# Side-chain substitutions in a minibinder against a leucine-rich repeat protein

The target is an F-box/LRR-repeat protein 15/At3g58940/PEG3-like LRR domain-containing protein from Flavobacteriaceae, possibly just one domain of it. Its site consists mostly of neighboring loops, with acidic, aromatic and small polar side chains, beside a short strand.

Target sequence: MKFNKKEKRFWKTKFSFGLNNIPEEIEHLTFRDEYLTNEELCFITSRIKRIERLDLDSTSLDDDGIPCLLEMDYIGELRLVNLEITDKSIASLLKLPSLKLLHLGSTKVSCDGVLKLAGLPNLKELFASPEKIEKEKLDEFLKRSPDCELTINSKPYSKIDYGF

Starting binder, 63 residues: MEELLKYAQRFTEEKEYETFLEAVLKMIRKAKGEEKEQLVEVNREAYEMRQAKFGYNRLNQRQ

Folding the sequences together gives this model.
Amino acid sequence: MKFNKKEKRFWKTKFSFGLNNIPEEIEHLTFRDEYLTNEELCFITSRIKRIERLDLDSTSLDDDGIPCLLEMDYIGELRLVNLEITDKSIASLLKLPSLKLLHLGSTKVSCDGVLKLAGLPNLKELFASPEKIEKEKLDEFLKRSPDCELTINSKPYSKIDYGF
Amino acid sequence: MEELLKYAQRFTEEKEYETFLEAVLKMIRKAKGEEKEQLVEVNREAYEMRQAKFGYNRLNQRQ
Repeated sequence: MKFNKKEKRFWKTKFSFGLNNIPEEIEHLTFRDEYLTNEELCFITSRIKRIERLDLDSTSLDDDGIPCLLEMDYIGELRLVNLEITDKSIASLLKLPSLKLLHLGSTKVSCDGVLKLAGLPNLKELFASPEKIEKEKLDEFLKRSPDCELTINSKPYSKIDYGF
Repeated sequence: MEELLKYAQRFTEEKEYETFLEAVLKMIRKAKGEEKEQLVEVNREAYEMRQAKFGYNRLNQRQ
């Protein structure tokens, strides 16, 4: 496929495998703590179609970048910790049915967003940090996704833990 | 900006780079214009220092 100058520089600066050797599938890719733009994410997702573990924690990505992920055929585990993303991204995330793990800690995703993510058919682990805890919505998530482990504010969430 | 890079150059623990890079990203979110561009360069250079000192890379392979 053809590369424009900006994309060529991205691939040559960030990776060593060369423009003709960009893998279609990789086991693990991380940009944690790196300034990575929404456009640069789209360079990645236009070429690498399968990633087992994608770590985008603490990057400069926001809601406008999440739709780039829809170009991929498979993402197993997706980390989006400490990003400027909100419930606006939930519709896009729901279009990634291969997700087994989704980490949304330290984002602006709410309990409403968490509940909607019960629509993900293969999700086994969900981490989130909603500012306001809404027990009824979290309980409904567990009802809809009984095989999904839910972690809220770094603590496992279960109906049994509400002993009051 | 050179003062921030001189500070990061002295780090001896990978955790120090992690904390520093997260702080710089928070600063980038608030910055505008030339200050933002300078902070983006600080992030890039400090990330490269981490890679060089500790072998950290984007494929999570260590040297």

All structures and binding effects here, however plausible, are computed predictions and have not been measured. Each variant is built on and compared with the reference, the best design so far. Substitutions are always in the binder.

## 1. Positions 22 and 28

What happens with arginine in place of Glu22 and leucine in place of Ile28? Predicted binding is stronger, and this variant becomes the reference. In the binder's second helix, Glu22 sits near the like charge of target Asp33, whereas arginine forms a salt bridge with it, despite nearby target Arg32. Leucine packs against target Tyr35 as isoleucine does. Turning repulsion into attraction is the likelier cause, though neither substitution is tested alone.

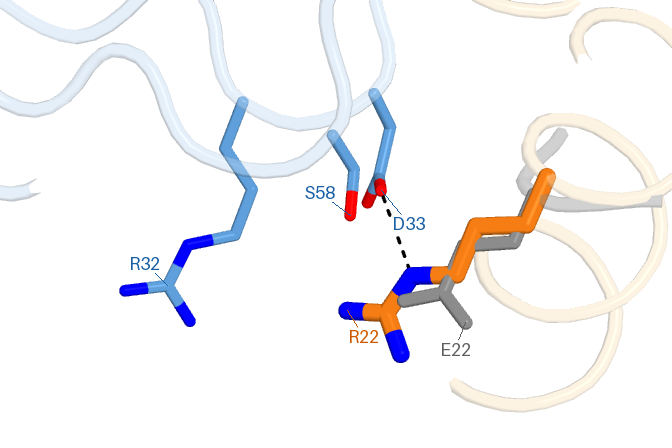
Arginine in place of Glu22, with the old side chain gray, the new one orange, and target Arg32, Asp33 and Ser58 blue. Throughout, dashed lines are the polar contacts of just the one model drawn; the discussion ignores those that don't recur across predictions.

## 2. Position 43

How does histidine in place of Asn43 fare? It outperforms the reference in silico and is carried forward. This third-helix position gives up hydrogen bonds to the backbone of target Asp33 and Tyr35 but still lies against Glu34 and Tyr35. Binder Leu25 shifts toward target Ser58 and Thr59, and binder Arg29 regains a hydrogen bond to the Thr59 backbone. The ring may allow a better overall fit.

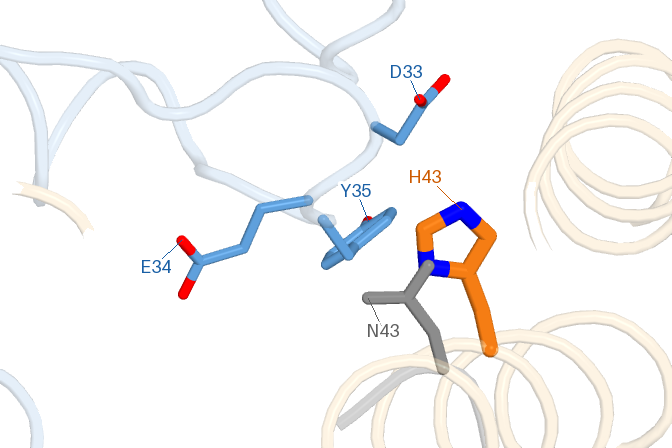
Histidine in place of Asn43, beside target Asp33, Glu34 and Tyr35.

## 3. Positions 22 and 43

What follows from methionine in place of Arg22 and arginine in place of His43? The calculation strongly disfavors the pair. Methionine cannot form the salt bridge to target Asp33, and arginine may fit poorly where histidine meets target Glu34 and Tyr35. No reliable bound arrangement emerges, so the new contacts are unknown.

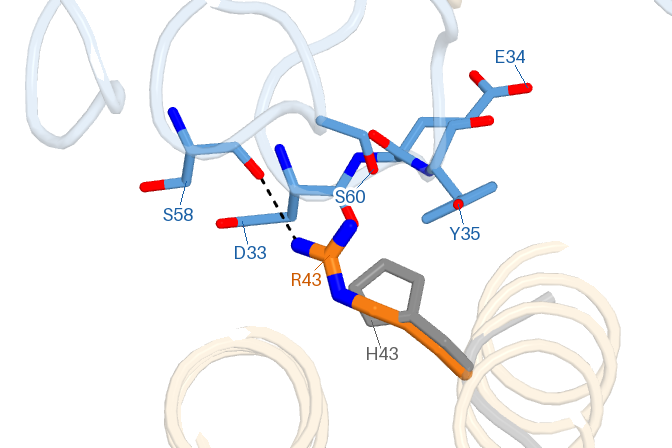
Arginine in place of His43, with target Asp33, Glu34, Tyr35, Ser58 and Ser60.

## 4. Positions 22 and 40

What about asparagine in place of Arg22 and leucine in place of Val40? Predicted binding is weaker. Asparagine exchanges the salt bridge with target Asp33 for a hydrogen bond to target Asn82. Leucine still touches target Tyr35, but binder Arg44 no longer does. Either loss could contribute.

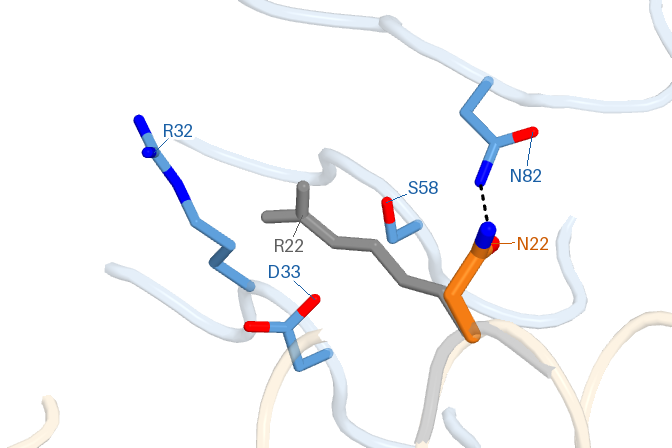
Asparagine in place of Arg22, near target Arg32, Asp33, Ser58 and Asn82.

## 5. Position 44

What does phenylalanine in place of Arg44 do? The variant scores below the reference. From the third helix, arginine lies against target Tyr35 and pairs with target Glu40, while phenylalanine makes no lasting contact. Arginine's reach and charge both seem useful here.

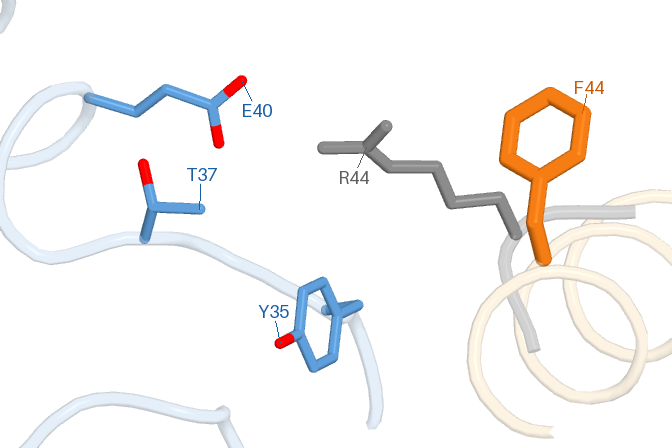
Phenylalanine in place of Arg44, with target Tyr35, Thr37 and Glu40.

## 6. Positions 18 and 61

How do glutamine in place of Glu18 and arginine in place of Gln61 compare? Predicted binding is about the same, and neither is kept. Glutamine removes a negative charge near target Asp33. In the binder's terminal loop, arginine turns a glancing contact with target His28 into packing and a backbone hydrogen bond, but approaches the like charge of target Arg32. Gains and costs may cancel.

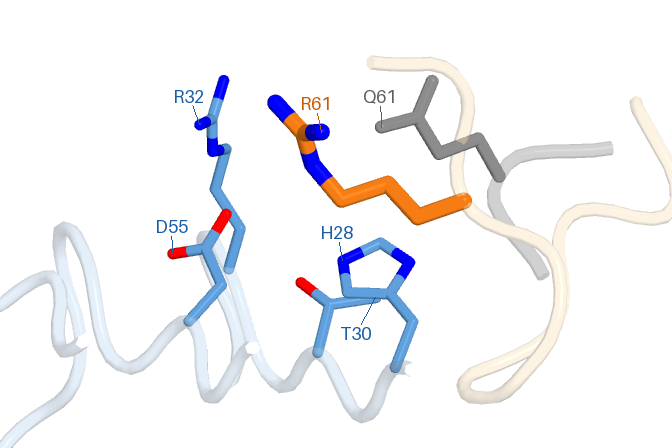
Arginine in place of Gln61, near target His28, Thr30, Arg32 and Asp55.

## 7. Positions 50 and 58

What comes of methionine in place of Arg50 and proline in place of Arg58? The variant scores level with the reference, which stays. Position 50 loses its salt bridge to target Asp33. Proline, in the terminal loop, loses contact with target Lys14 and Glu34 but retains packing on Phe15 and Phe31 and a backbone hydrogen bond with Thr30. Those retained contacts may be the important ones.

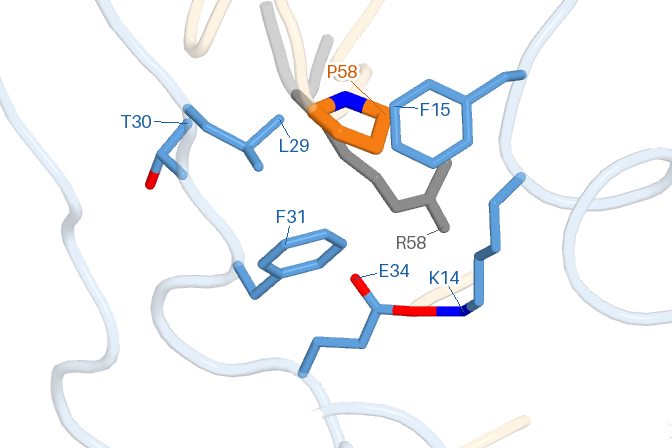
Proline in place of Arg58, among target Lys14, Phe15, Leu29, Thr30, Phe31 and Glu34.

## 8. Position 50

What is the effect of asparagine in place of Arg50 alone? The calculation shows no clear preference, so arginine remains. Both the salt bridge to target Asp33 and a hydrogen bond to the target Arg32 backbone disappear. They appear dispensable, perhaps because binder Arg22 already pairs with Asp33.

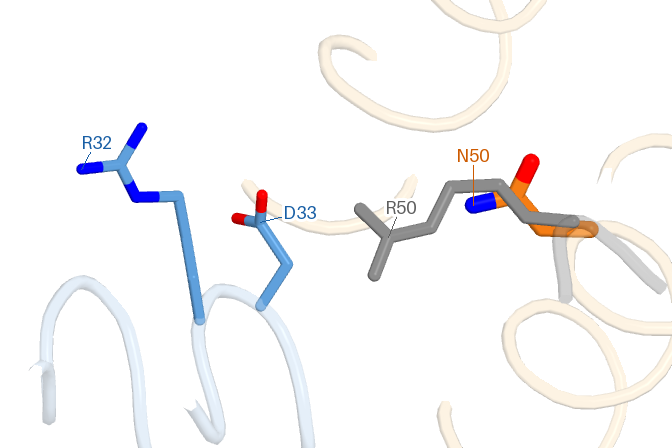
Asparagine in place of Arg50, with target Arg32 and Asp33.

## 9. Positions 47 and 61

What happens with phenylalanine in place of Tyr47 and proline in place of Gln61? The calculation favors this variant, which becomes the reference. Phenylalanine keeps the third helix's ring against target Asp33 and Glu34, without tyrosine's hydrogen bond to Glu34. Proline settles against target His28 and Thr30, where glutamine only grazes His28, and may stiffen the loop. Their separate contributions are unknown.

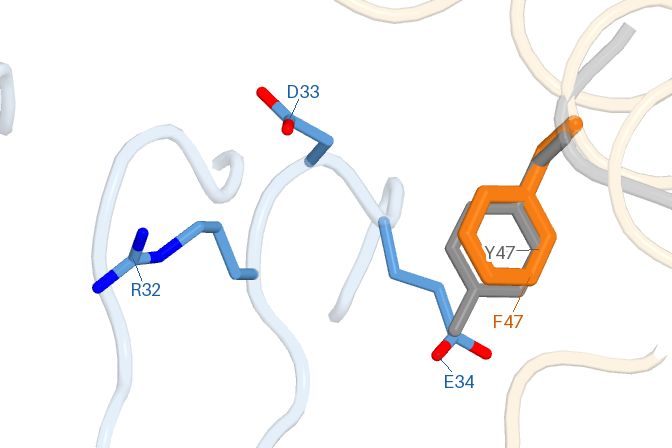
Phenylalanine in place of Tyr47, beside target Arg32, Asp33 and Glu34.

## 10. Positions 58 and 60

How do histidine in place of Arg58 and threonine in place of Asn60 fare? Predicted binding hardly changes, and the reference stays. Histidine trades the salt bridge with target Glu34 for a hydrogen bond and eases repulsion from target Lys14. Threonine brushes target His28 and Thr30, while binder Leu59 and Pro61 lose some packing.

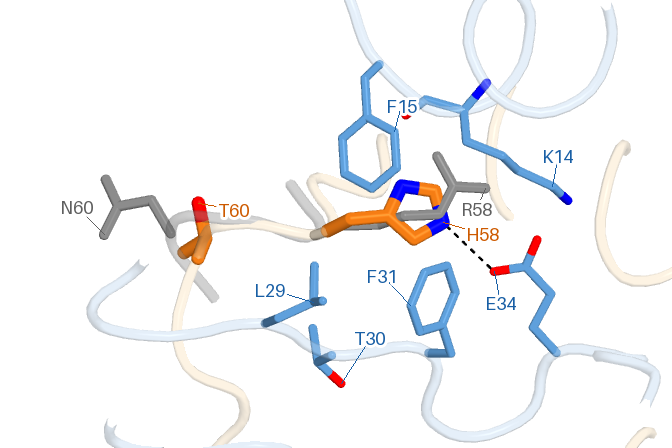
Histidine in place of Arg58, from the variant with Thr60, among target Lys14, Phe15, Thr30, Phe31 and Glu34.

## 11. Positions 40 and 58

What about isoleucine in place of Val40 with histidine in place of Arg58? The variant ties with the reference in silico and is set aside. Isoleucine meets target Tyr35 as valine does, so its extra carbon seems to add little. Histidine preserves the packing on target Phe15 and Phe31.

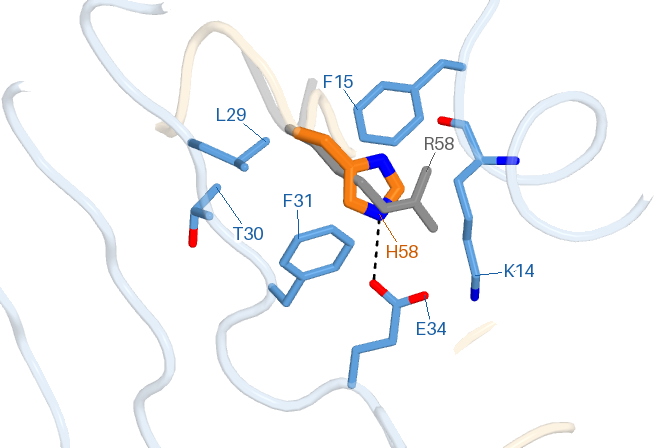
Histidine in place of Arg58, from the variant with Ile40, near target Phe15, Phe31 and Glu34.

## 12. Positions 22 and 56

What follows from valine in place of Arg22 and threonine in place of Tyr56? The pair underperforms in silico. Short, uncharged valine only skims target Asp33, Ser58 and Asn82, and threonine loses the ring's contact with target Thr30. Both losses are plausible causes.

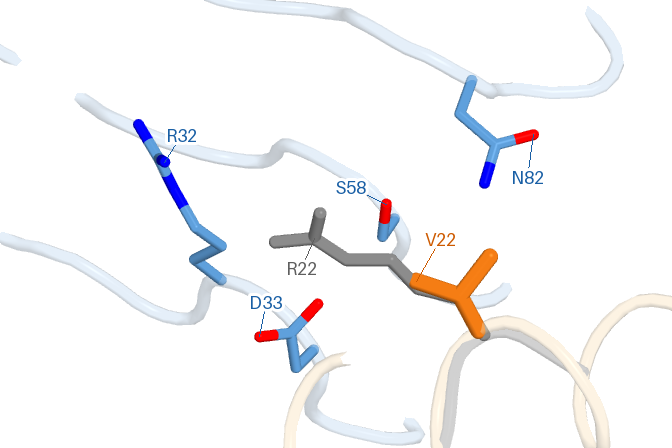
Valine in place of Arg22, with target Arg32, Asp33, Ser58 and Asn82.

## 13. Positions 22 and 43

How do leucine in place of Arg22 and lysine in place of His43 compare? Predicted binding is much weaker. Lysine keeps histidine's packing and adds a hydrogen bond to the target Asp33 backbone, but leucine forfeits the salt bridge. Binder Arg29 also loses hydrogen bonds to target Thr59 and Asn82, suggesting a disturbance along the second helix.

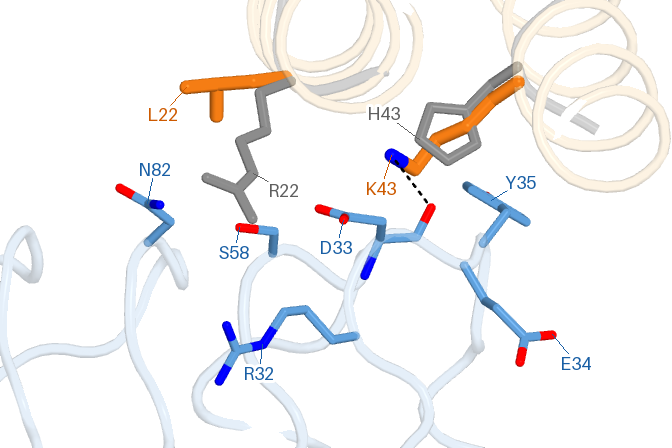
Lysine in place of His43 and leucine in place of Arg22, near target Asp33, Glu34, Tyr35, Ser58 and Asn82.

## 14. Position 58

What does histidine in place of Arg58 do alone? It scores about even with the reference and is not kept. The contacts with target Phe15, Phe31 and Thr30 persist, so the salt bridge to target Glu34 appears unnecessary, perhaps because arginine also pays for being near target Lys14.

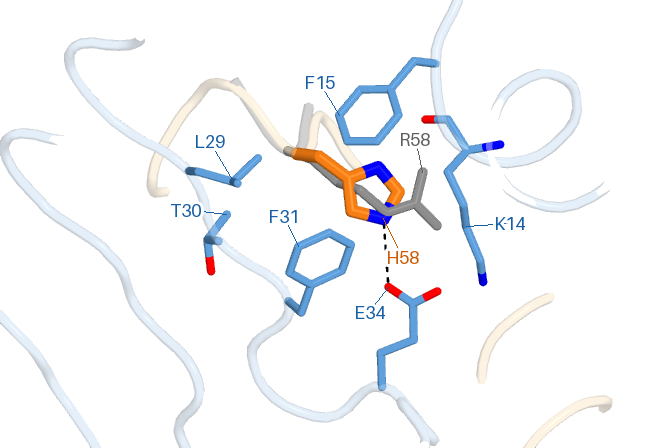
Histidine in place of Arg58, among target Lys14, Phe15, Thr30, Phe31 and Glu34.

## 15. Positions 22 and 25

What comes of lysine in place of Arg22 and isoleucine in place of Leu25? The variant scores far below the reference. Lysine retains the salt bridge to target Asp33, so that pairing alone is not enough. Isoleucine touches target Ser60 instead of Ser58 and Thr59, and binder Arg29 loses a hydrogen bond to target Asn82. Branching close to the backbone may unseat the helix, although lysine could share the blame.

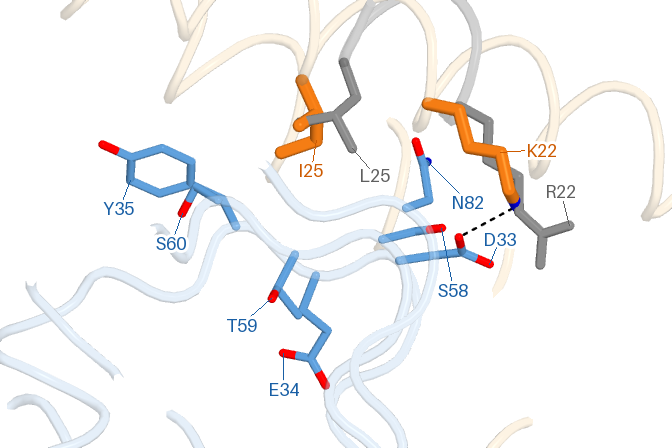
Isoleucine in place of Leu25 and lysine in place of Arg22, with target Asp33, Ser58, Thr59, Ser60 and Asn82.

## 16. Positions 29 and 47

What happens with phenylalanine in place of Arg29 and aspartate in place of Phe47? The calculation disfavors them by a wide margin. Phenylalanine touches target Ser60 and Glu84 but cannot reproduce arginine's hydrogen bonds to Thr59 and Asn82 or its salt bridge to Glu84. Aspartate replaces ring packing with a negative charge beside target Glu34. Both probably hurt.

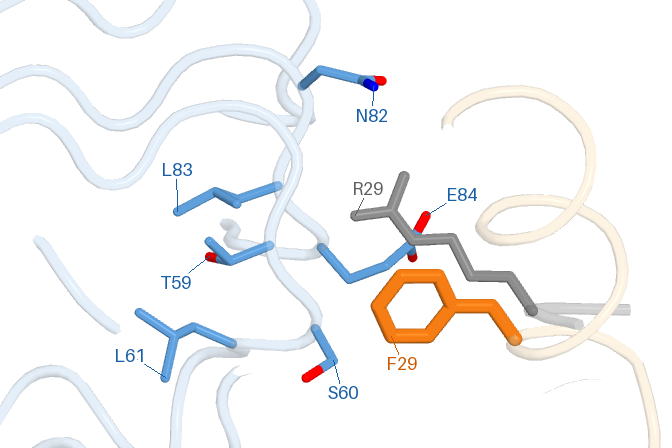
Phenylalanine in place of Arg29, near target Thr59, Ser60, Asn82, Leu83 and Glu84.

## 17. Position 60

How does threonine in place of Asn60 fare alone? Predicted binding is essentially unchanged, and the reference stays. Previously without a stable contact, this position gains backbone hydrogen bonds with target Glu27 and His28. Binder Leu59 leaves target Ile26, and binder Pro61 leaves target His28 and Thr30, so the loop seems to exchange one hold for another.

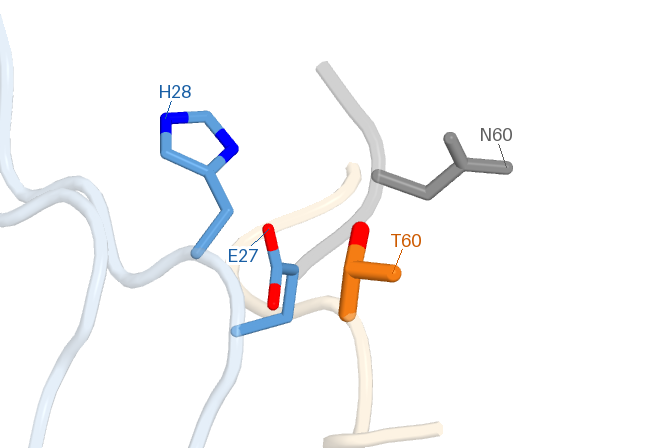
Threonine in place of Asn60 beside target Glu27 and His28, with the old binder overlaid on the new pose.

## 18. Positions 16 and 58

What about glutamine in place of Glu16 with histidine in place of Arg58? The calculation finds little difference, and neither is kept. Position 16 makes no persistent target contact with either side chain, while histidine again preserves the packing on target Phe15 and Phe31.

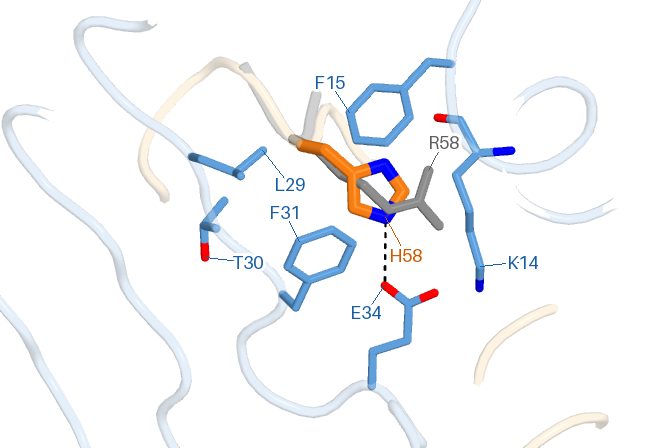
Histidine in place of Arg58, from the variant with Gln16, near target Phe15, Phe31 and Glu34.

## What the target wants from a binder

The best design is variant 9, carrying Arg22, Leu28, His43, Phe47 and Pro61. Its predicted binding is much stronger than the starting binder's, and its interface is modelled with confidence.

Final sequence: MEELLKYAQRFTEEKEYETFLRAVLKMLRKAKGEEKEQLVEVHREAFEMRQAKFGYNRLNPRQ

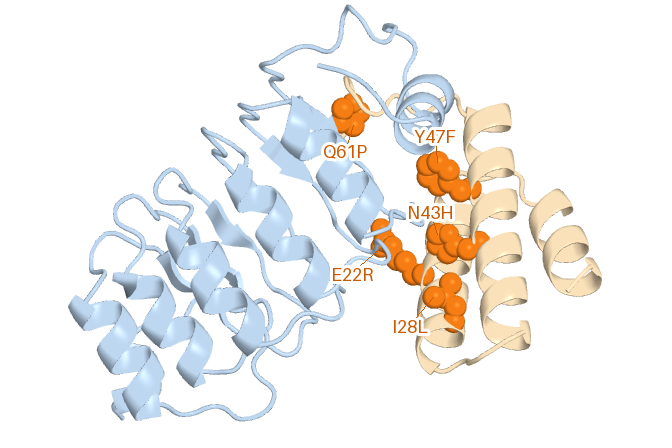
The final complex, with the target pale blue, the binder pale orange, and side chains that differ from the start as orange spheres.

The predictions favor arginines facing the target's acids: binder position 22 toward Asp33, 29 toward Glu84, and 44 toward Glu40. Only Arg44 is tested alone, though every variant replacing Arg22 does worse. They also favor close packing, with binder Leu25 on target Ser58 and Thr59, aliphatic side chains at 28 and 40 on target Tyr35, and rings at 43 and 47 against target Glu34.

In the terminal loop, the favored design lays Tyr56 and Pro61 on the target strand. Position 58 accepts several side chains that keep contact with target Phe15 and Phe31, and position 50 needs no charge.

The calculations argue against acidic side chains facing target Asp33 or Glu34, and against phenylalanine at 44. Long basic side chains at 43, isoleucine at 25 and phenylalanine at 29 are also best avoided, although each is seen only alongside another substitution.